Engineer: The target is a protein from Dyella annotated as a pathogenicity locus, or possibly one domain of it: MEQFSDWERGCLLDVPGIGLAVVSRLEQIGICTLDQLADAEVDDVLLQISTLLGAACWRTSPQARVAVMLAVALARHSAPLASSR

The starting antibody Fv is: VH: EVQLLESGGGVVQPGGSLRLSCAASGFTVIENSMNWVRQAPGRGLEWVSAIQRLIDLTYYADSVKGRFTISRDNSKNTLYLQMNSLRAEDTAVYYCAKKSLLITLDGLHVAIAYWGQGTLVTVSS VL: DIVMTQSPLSLPVTPGEPASISCRSSQSLVRRSGNSFLDWYLQKPGQSPQLLIYLASNRYSGVPDRFSGSGSGTDFTLKISRVEAEDVGVYYCMQSLTPTYTFGQGTRLEIK

Predicted structure:
């Protein structure tokens, strides 16, 4: 399973509200770079994670929504310029 | 209400060891990325070390790598810097510093925003 | 390591006049958002550093609007439109892009 680099994981975990569980769930649904996360839609991520877990309550959790919103926002902020397309 | 109080500075001989402490209040150390920054007398700021929020991922400036170890004790809400094999060039005021989340209309940024008052380490024979 | 270079290193200023401090990085600090990961700190005499400007141009809470930051990529400028006596101190730029974080050498602003 592909994982965020140490730097990328550090960027995400720097943000209060993003925990280890959310980072792991992103990896489990195949998002393992800030570039991928920057292109993601919050509702799509929430749906994919809840489907993976078989737990619709995850998708409706305010804490999960905030964490995914912060993660996408952080990625859009910190991702390198797409110079290599 | 965020407060950072460094202690443990003092005079030590070259080759000696010293442990700095940073007692935190108003926040929890494990929930925040923490940093040590030093300033030699009459000189500029030099970042020394950091420990990542939530995990034990650590970073060190080349000048201290292998000699200094950053750590934390969650039960005491305290950050540490273990300094071994001290040299004269390690003489400095050592600041404990906390990153904070800054939100803008365009996004978010995590930056070093809170600093302690510093503790002086003097390495001399 | 990303090298940060400031100029001038010493800046005597007459009160009420503008001041300008330059900072250059050895690598681009810009990211996908278009923001540059460059922060400015002020250390007043006898005090700890304080955050002044973040992401090149955003004033931190409580910072007067006579302070402004500009620049992108590798070249950055901090300006004080009208220097006051309380602005005396050493100004540092710092790249906040990646550990190991690095500071410029500092610019000592003095009242003439």
């Amino acid at each position: 399973m592909e994982q965020f680099s140490d730097w990328e994981r550090g960027c995400l975990l720097d943000v209060p509200g993003i925990g280890l569980a959310v980072v792991s769930r992103l990896e489990q649904i195949g998002i393992c770079t800030l570039d991928q996360l920057a292109d993601a839609e919050v509702d799509d991520v929430l749906l994919q994670i809840s489907t993976l877990l078989g737990a619709a309550c995850w998708r409706t959790s305010p804490q999960a929504r905030v964490a995914v919103m912060l993660a996408v926002a952080l990625a859009r902020h910190s991702a390198p310029l797409a110079s290599s397309r | 209400e965020v407060q950072l109080l460094e202690s443990g500075g003092g005079v030590v001989q070259p080759g000696g060891s010293l442990r700095l402490s940073c007692a935190a209040s108003g926040f929890t150390v494990i929930e925040n990325s923490m940093n040590w920054v030093r300033q030699a007398p009459g000189r500029g700021l030099e970042w020394v070390s950091a420990i990542q929020r939530l995990i034990d991922l650590t970073y060190y400036a080349d000048s201290v790598k292998g000699r200094f170890t950053i750590s934390r004790d969650n039960s005491k809400n305290t950050l540490y810097l273990q300094m071994n094999s001290l040299r004269a060039e390690d003489t400095a005021v050592y600041y404990c510093a906390k990153k904070s989340l800054l939100i803008t209309l365009d996004g978010l940024h995590v930056a070093i925003a809170y600093w302690g008052q510093g503790t002086l380490v003097t390495v001399s024979s | 390591d990303i090298v940060m270079t400031q100029s001038p290193l010493s800046l005597p200023v007459t009160p009420g006049e503008p001041a300008s401090i330059s900072c250059r990085s050895s690598q681009s600090l810009v990211r996908r958002s278009g923001n540059s990961f460059l922060d400015w700190y002020l250390q007043k005499p006898g005090q700890s550093p304080q955050l002044l400007i973040y992401l090149a141009s955003n004033r931190y809470s409580g910072v007067p609007d006579r302070f402004s930051g500009s620049g992108s990529g590798t070249d950055f400028t901090l300006k004080i439109s009208r220097v006051e006596a309380e602005d005396v101190g050493v100004y540092y730029c710092m790249q906040s892009l990646t550990p190991t974080y690095t500071f410029g050498q500092g610019t000592r602003l003095e009242i003439k």

Where do they meet?

Analyst: Heavy CDR-H2 covers the target's D6 to L20, while CDR-H3 reaches from D14 to the helix carrying L70 to H77. Light CDR-L1 meets that helix's end, the following loop, and nearby A38 and D39. Numbering runs sequentially along each chain. All structures and binding changes here come from computation, with nothing measured.

Engineer: What does heavy V110L with light L55I do?

Analyst: Predicted affinity increases, and this variant becomes the reference. In CDR-H3, heavy L110 still packs against target D14 but gives up V15. In CDR-L2, light I55 touches target H77 as leucine does. Light R32 gains a hydrogen bond to the target's D35 backbone, while some packing elsewhere disappears. Neither mutation can take the credit alone.

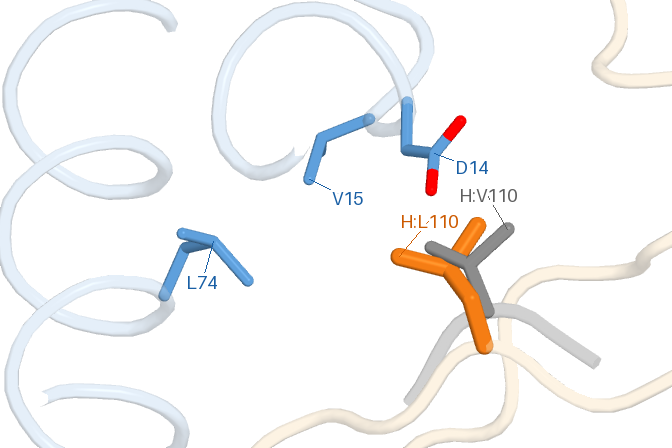
Heavy V110L near target D14, V15 and L74, with the old side chain gray, the new one orange and target residues blue. Throughout, dashed lines are the polar contacts of just the one model drawn; the text counts only contacts that most of the models share.

Engineer: And light R31K/I55V?

Analyst: Predicted affinity holds level, so the reference stays. In CDR-L1, arginine packs against target W7, S78 and P80; lysine touches S78 and A79 and hydrogen-bonds to the S78 backbone. Light V55 still reaches target H77. Together, these conservative substitutions seem tolerated.

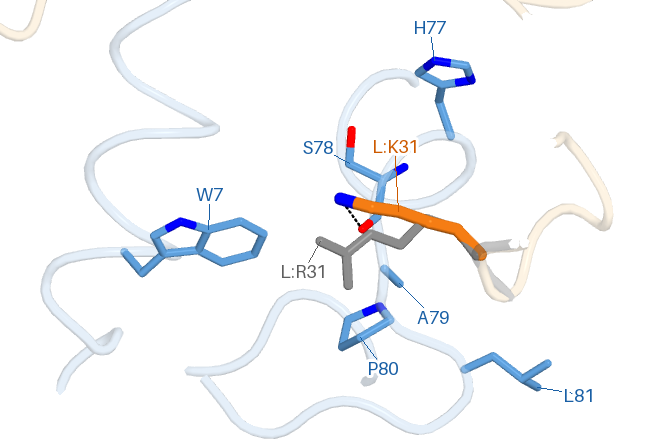
Light R31K with target W7 and H77 to L81.

Engineer: What about light R32I, also in CDR-L1?

Analyst: That brings a large predicted loss. Arginine forms salt bridges with target D35 and D39 and hydrogen-bonds to the D35 backbone. Isoleucine keeps the backbone bond to target A79 and adds packing on L81, but that apparently cannot replace a positive charge beside two acids.

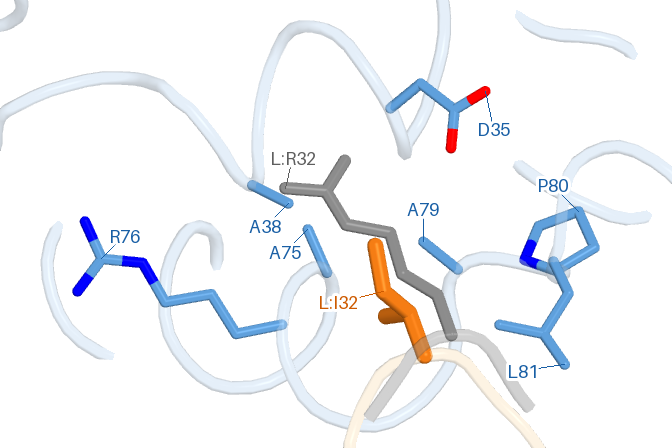
Light R32I with target D35, A38, R76, A79 and L81.

Engineer: How does heavy R53S with light R32N fare?

Analyst: Predicted affinity decreases sharply. In the reference, heavy R53 in CDR-H2 hydrogen-bonds to the backbone of target L13, V15 and I18, and light R32 pairs with the acids. The variant has no reliable modelled placement, so its contacts are unknown. Shorter, neutral residues probably cannot do those jobs, but the two effects are inseparable.

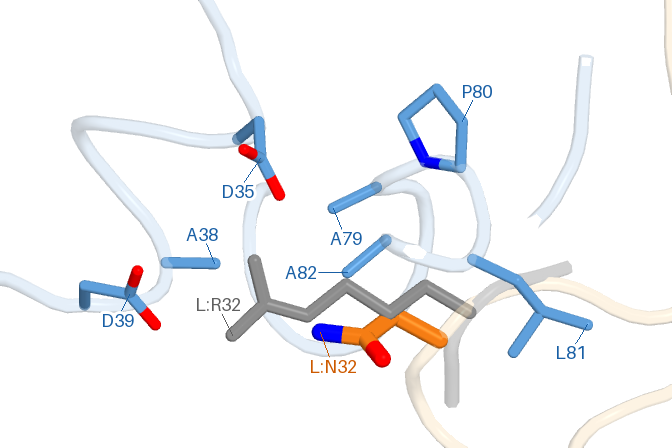
Light R32N with target D35, D39 and A79 to A82.

Engineer: And light R32H/N35P?

Analyst: The predicted loss is large, and again the complex cannot be modelled with confidence. Histidine is short and mostly neutral, a poor substitute in arginine's salt bridges. Proline removes light N35's side chain, which hydrogen-bonds to target H77, and may distort CDR-L1. Either could contribute.

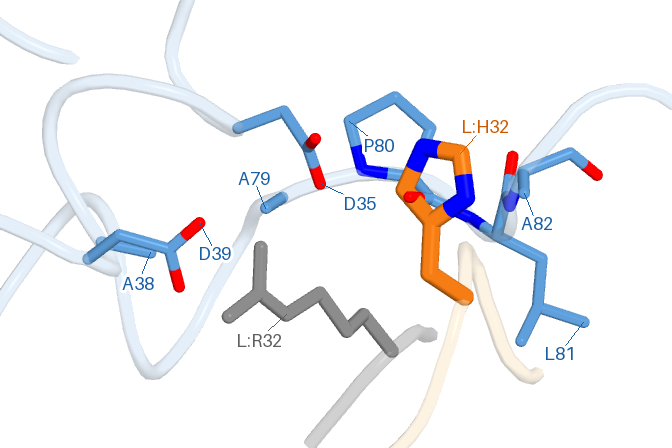
Light R32H, laid onto the reference pose, with target D35, D39 and A79 to A82.

Engineer: What happens with heavy L108D in CDR-H3?

Analyst: Predicted affinity decreases steeply. Leucine packs against target A73 and L74, and its backbone hydrogen-bonds to H77. Aspartate only grazes target L70 and H77. This nonpolar helix face presumably offers a carboxylate nothing in return for shedding water.

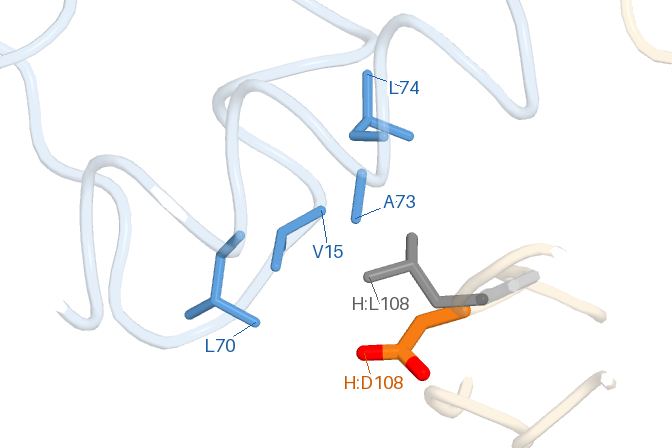
Heavy L108D with target V15, L70, A73 and L74.

Engineer: And heavy Q52N in CDR-H2?

Analyst: It gives a predicted gain and joins the reference. Asparagine keeps glutamine's hydrogen bonds to target D14 and the G10 backbone, and adds packing on D14. Heavy R53 gains a backbone hydrogen bond to D14 too. The shorter amide may fit more snugly, even though heavy S33 and K99 lose their bonds to D14 and heavy I55 leaves target L20.

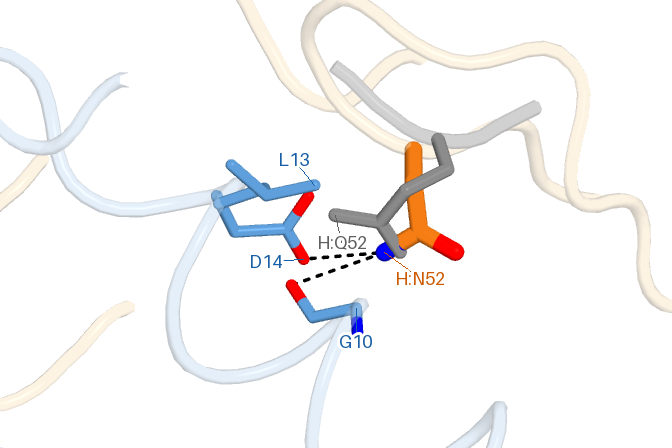
Heavy Q52N with target G10, L13 and D14.

Engineer: What does light I55S do?

Analyst: Predicted affinity decreases. Isoleucine rests against target H77, whereas serine makes no lasting contact, and light S33 loses its hold on H77 as well. Since leucine, isoleucine and valine all reach that ring, serine is probably too small and polar.

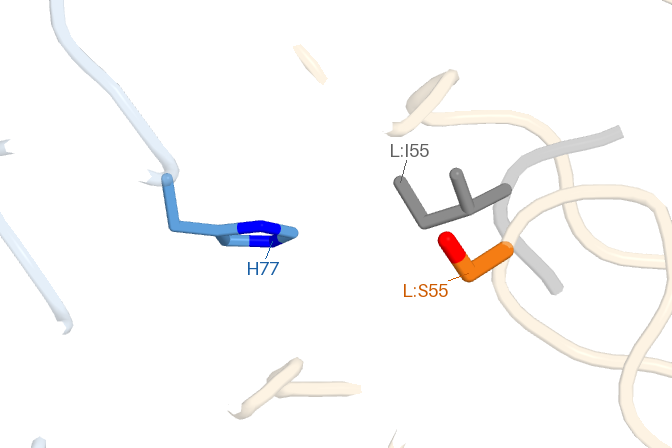
Light I55S with target H77.

Engineer: How about light N35D in CDR-L1?

Analyst: There is no appreciable predicted change. Aspartate keeps asparagine's hydrogen bond to target H77 and adds packing, but heavy H109 loses its own bond and packing there. The target's histidine may simply be trading partners.

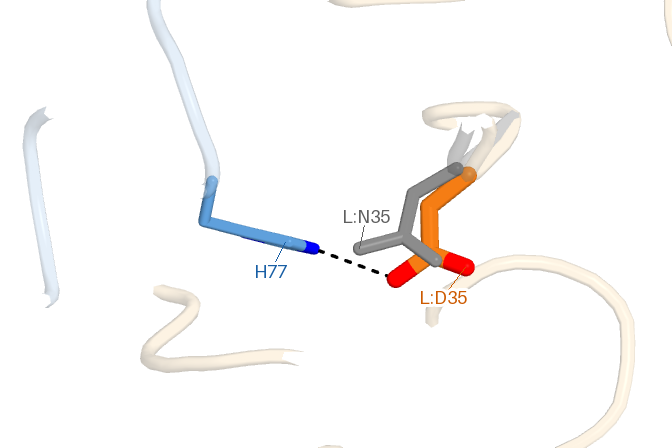
Light N35D with target H77.

Engineer: And I55V on the heavy chain, in CDR-H2?

Analyst: Predicted affinity stays about the same. Isoleucine packs against target R9 and L13, valine against L13 alone, which suggests the R9 contact is worth little.

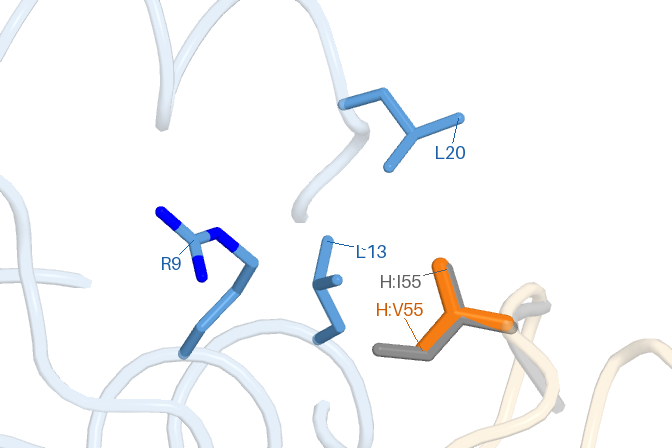
Heavy I55V with target R9, L13 and L20.

Engineer: What comes of light R32V?

Analyst: A predicted loss follows. Like isoleucine, valine keeps the backbone bond to target A79 and packs against A79 and L81, but forfeits the salt bridges to D35 and D39. The missing charge again seems responsible, though the contacts don't explain why valine costs less than isoleucine.

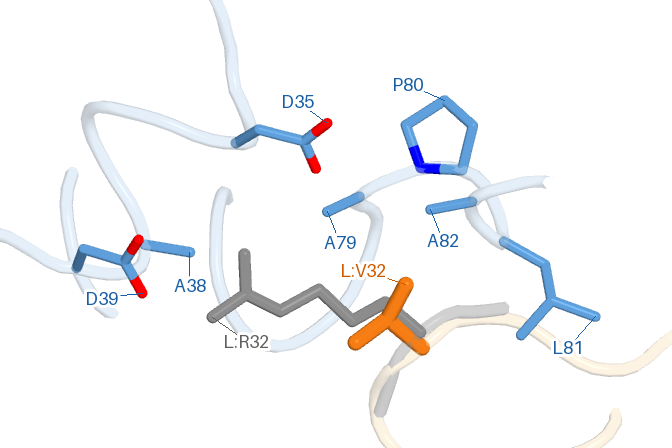
Light R32V with target D35, D39, A79 and L81.

Engineer: And light L97M in CDR-L3?

Analyst: Predicted affinity is essentially unchanged. Leucine and methionine both only brush target W7, so there is probably little to win or lose.

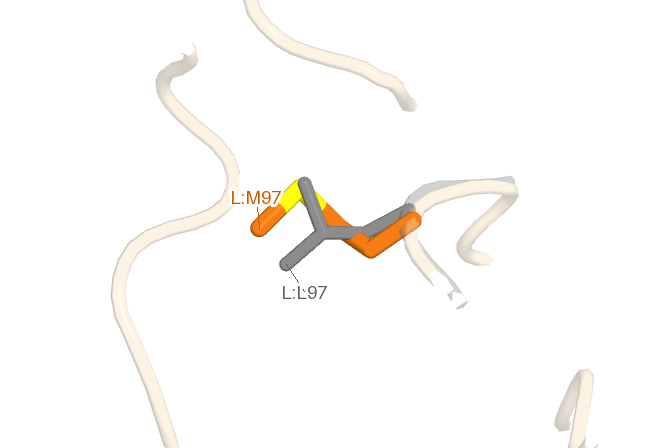
Light L97M, with no target residue close enough to draw.

Engineer: What about light V30A/L97K?

Analyst: The pair is neutral for predicted affinity. In CDR-L1, alanine skims target L81 as valine does, and lysine stays just as marginal to target W7. Both positions appear peripheral in this reference, which remains in place.

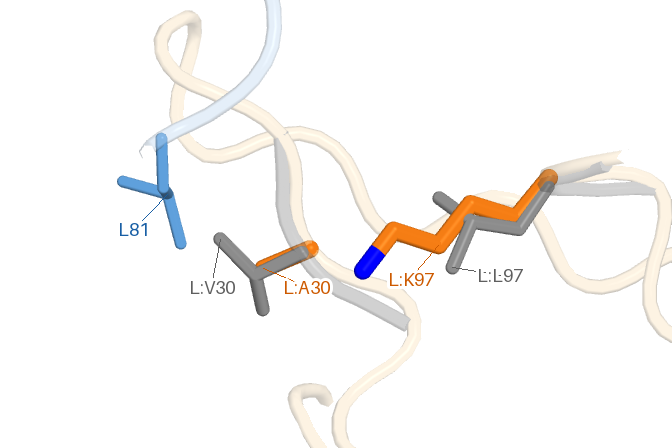
Light V30A/L97K with target L81.

Engineer: How does light F37L in CDR-L1 turn out?

Analyst: Predicted affinity increases, making this the reference. Leucine packs against target H77 as phenylalanine does, but its neighbors adjust. Heavy L108 and light R31 now pack on H77, and light V30 on target L81. Heavy L108's backbone bond and heavy H109's packing on H77 go, as does light R31's contact with target W7. The smaller side chain may let the loops settle better around the histidine.

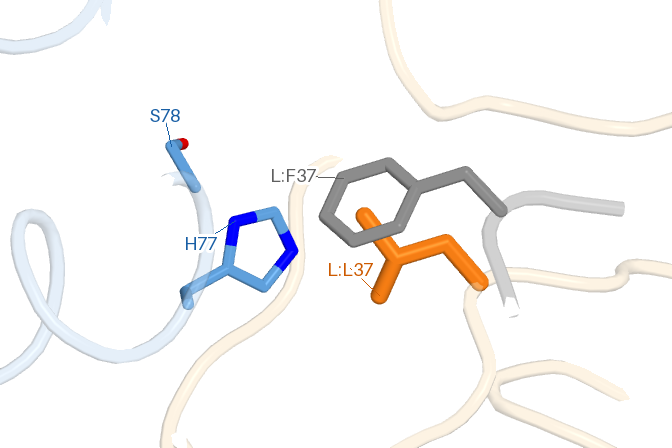
Light F37L with target H77 and S78.

Engineer: And heavy S33N in CDR-H1?

Analyst: Predicted affinity hardly moves. Serine is now barely in reach of target D14, while asparagine packs against it and forms a hydrogen bond. With heavy N52 and R53 already engaging D14, another partner may add little.

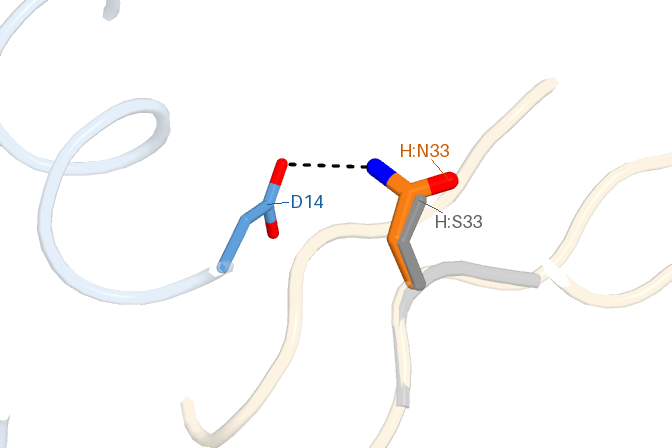
Heavy S33N with target D14.

Engineer: What about heavy S33K?

Analyst: Predicted affinity again stays level, and the reference stands. Lysine replaces serine's faint contact with packing and a salt bridge to target D14. The cost of desolvating and ordering lysine may cancel the benefit.

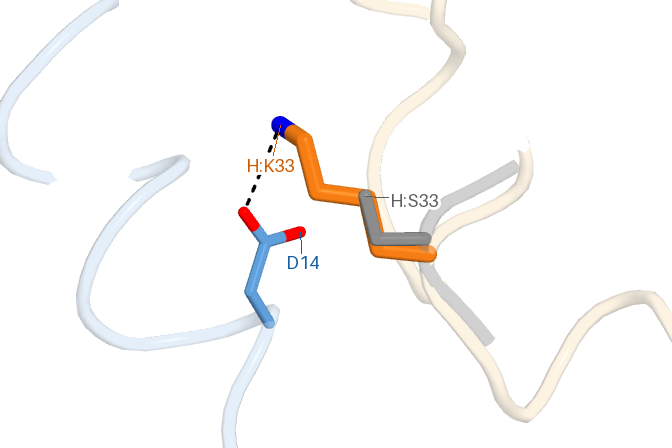
Heavy S33K with target D14.

Engineer: Which design comes out best overall?

Analyst: The one carrying heavy Q52N/V110L and light F37L/L55I, with a large predicted gain over the start and a confidently modelled interface: VH: EVQLLESGGGVVQPGGSLRLSCAASGFTVIENSMNWVRQAPGRGLEWVSAINRLIDLTYYADSVKGRFTISRDNSKNTLYLQMNSLRAEDTAVYYCAKKSLLITLDGLHLAIAYWGQGTLVTVSS VL: DIVMTQSPLSLPVTPGEPASISCRSSQSLVRRSGNSLLDWYLQKPGQSPQLLIYIASNRYSGVPDRFSGSGSGTDFTLKISRVEAEDVGVYYCMQSLTPTYTFGQGTRLEIK

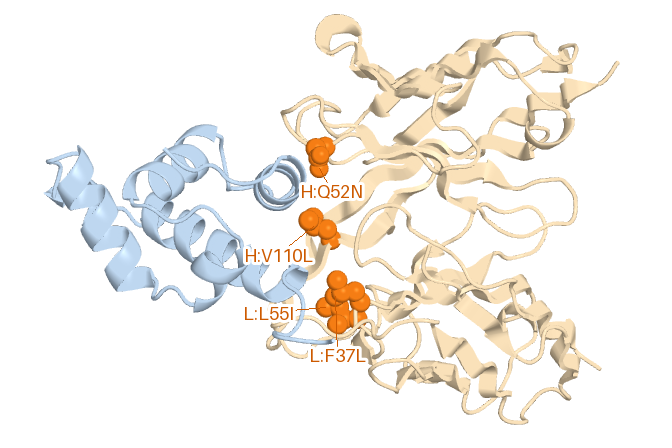
The final complex, target pale blue and binder pale orange, with side chains that differ from the start as orange spheres.

Engineer: So what does this target want from a binder?

Analyst: The predictions favor arginine at light 32, facing target D35 and D39, and leucine at heavy 108, against the nonpolar face of L70, A73 and L74. Around target H77 they favor aliphatic side chains: leucine over phenylalanine at light 37, and isoleucine over serine at light 55.

Near target G10 and D14, they prefer asparagine to glutamine at heavy 52. Heavy R53, bonding to the target's backbone, looks worth keeping, as does heavy L110 against D14, though neither is changed in isolation.

They argue against uncharged replacements at light 32, an acid at heavy 108 and a small polar residue at light 55. Extra bonds to target D14 from heavy 33 bring no predicted gain, nor do the mutations tried at light 30 and 97.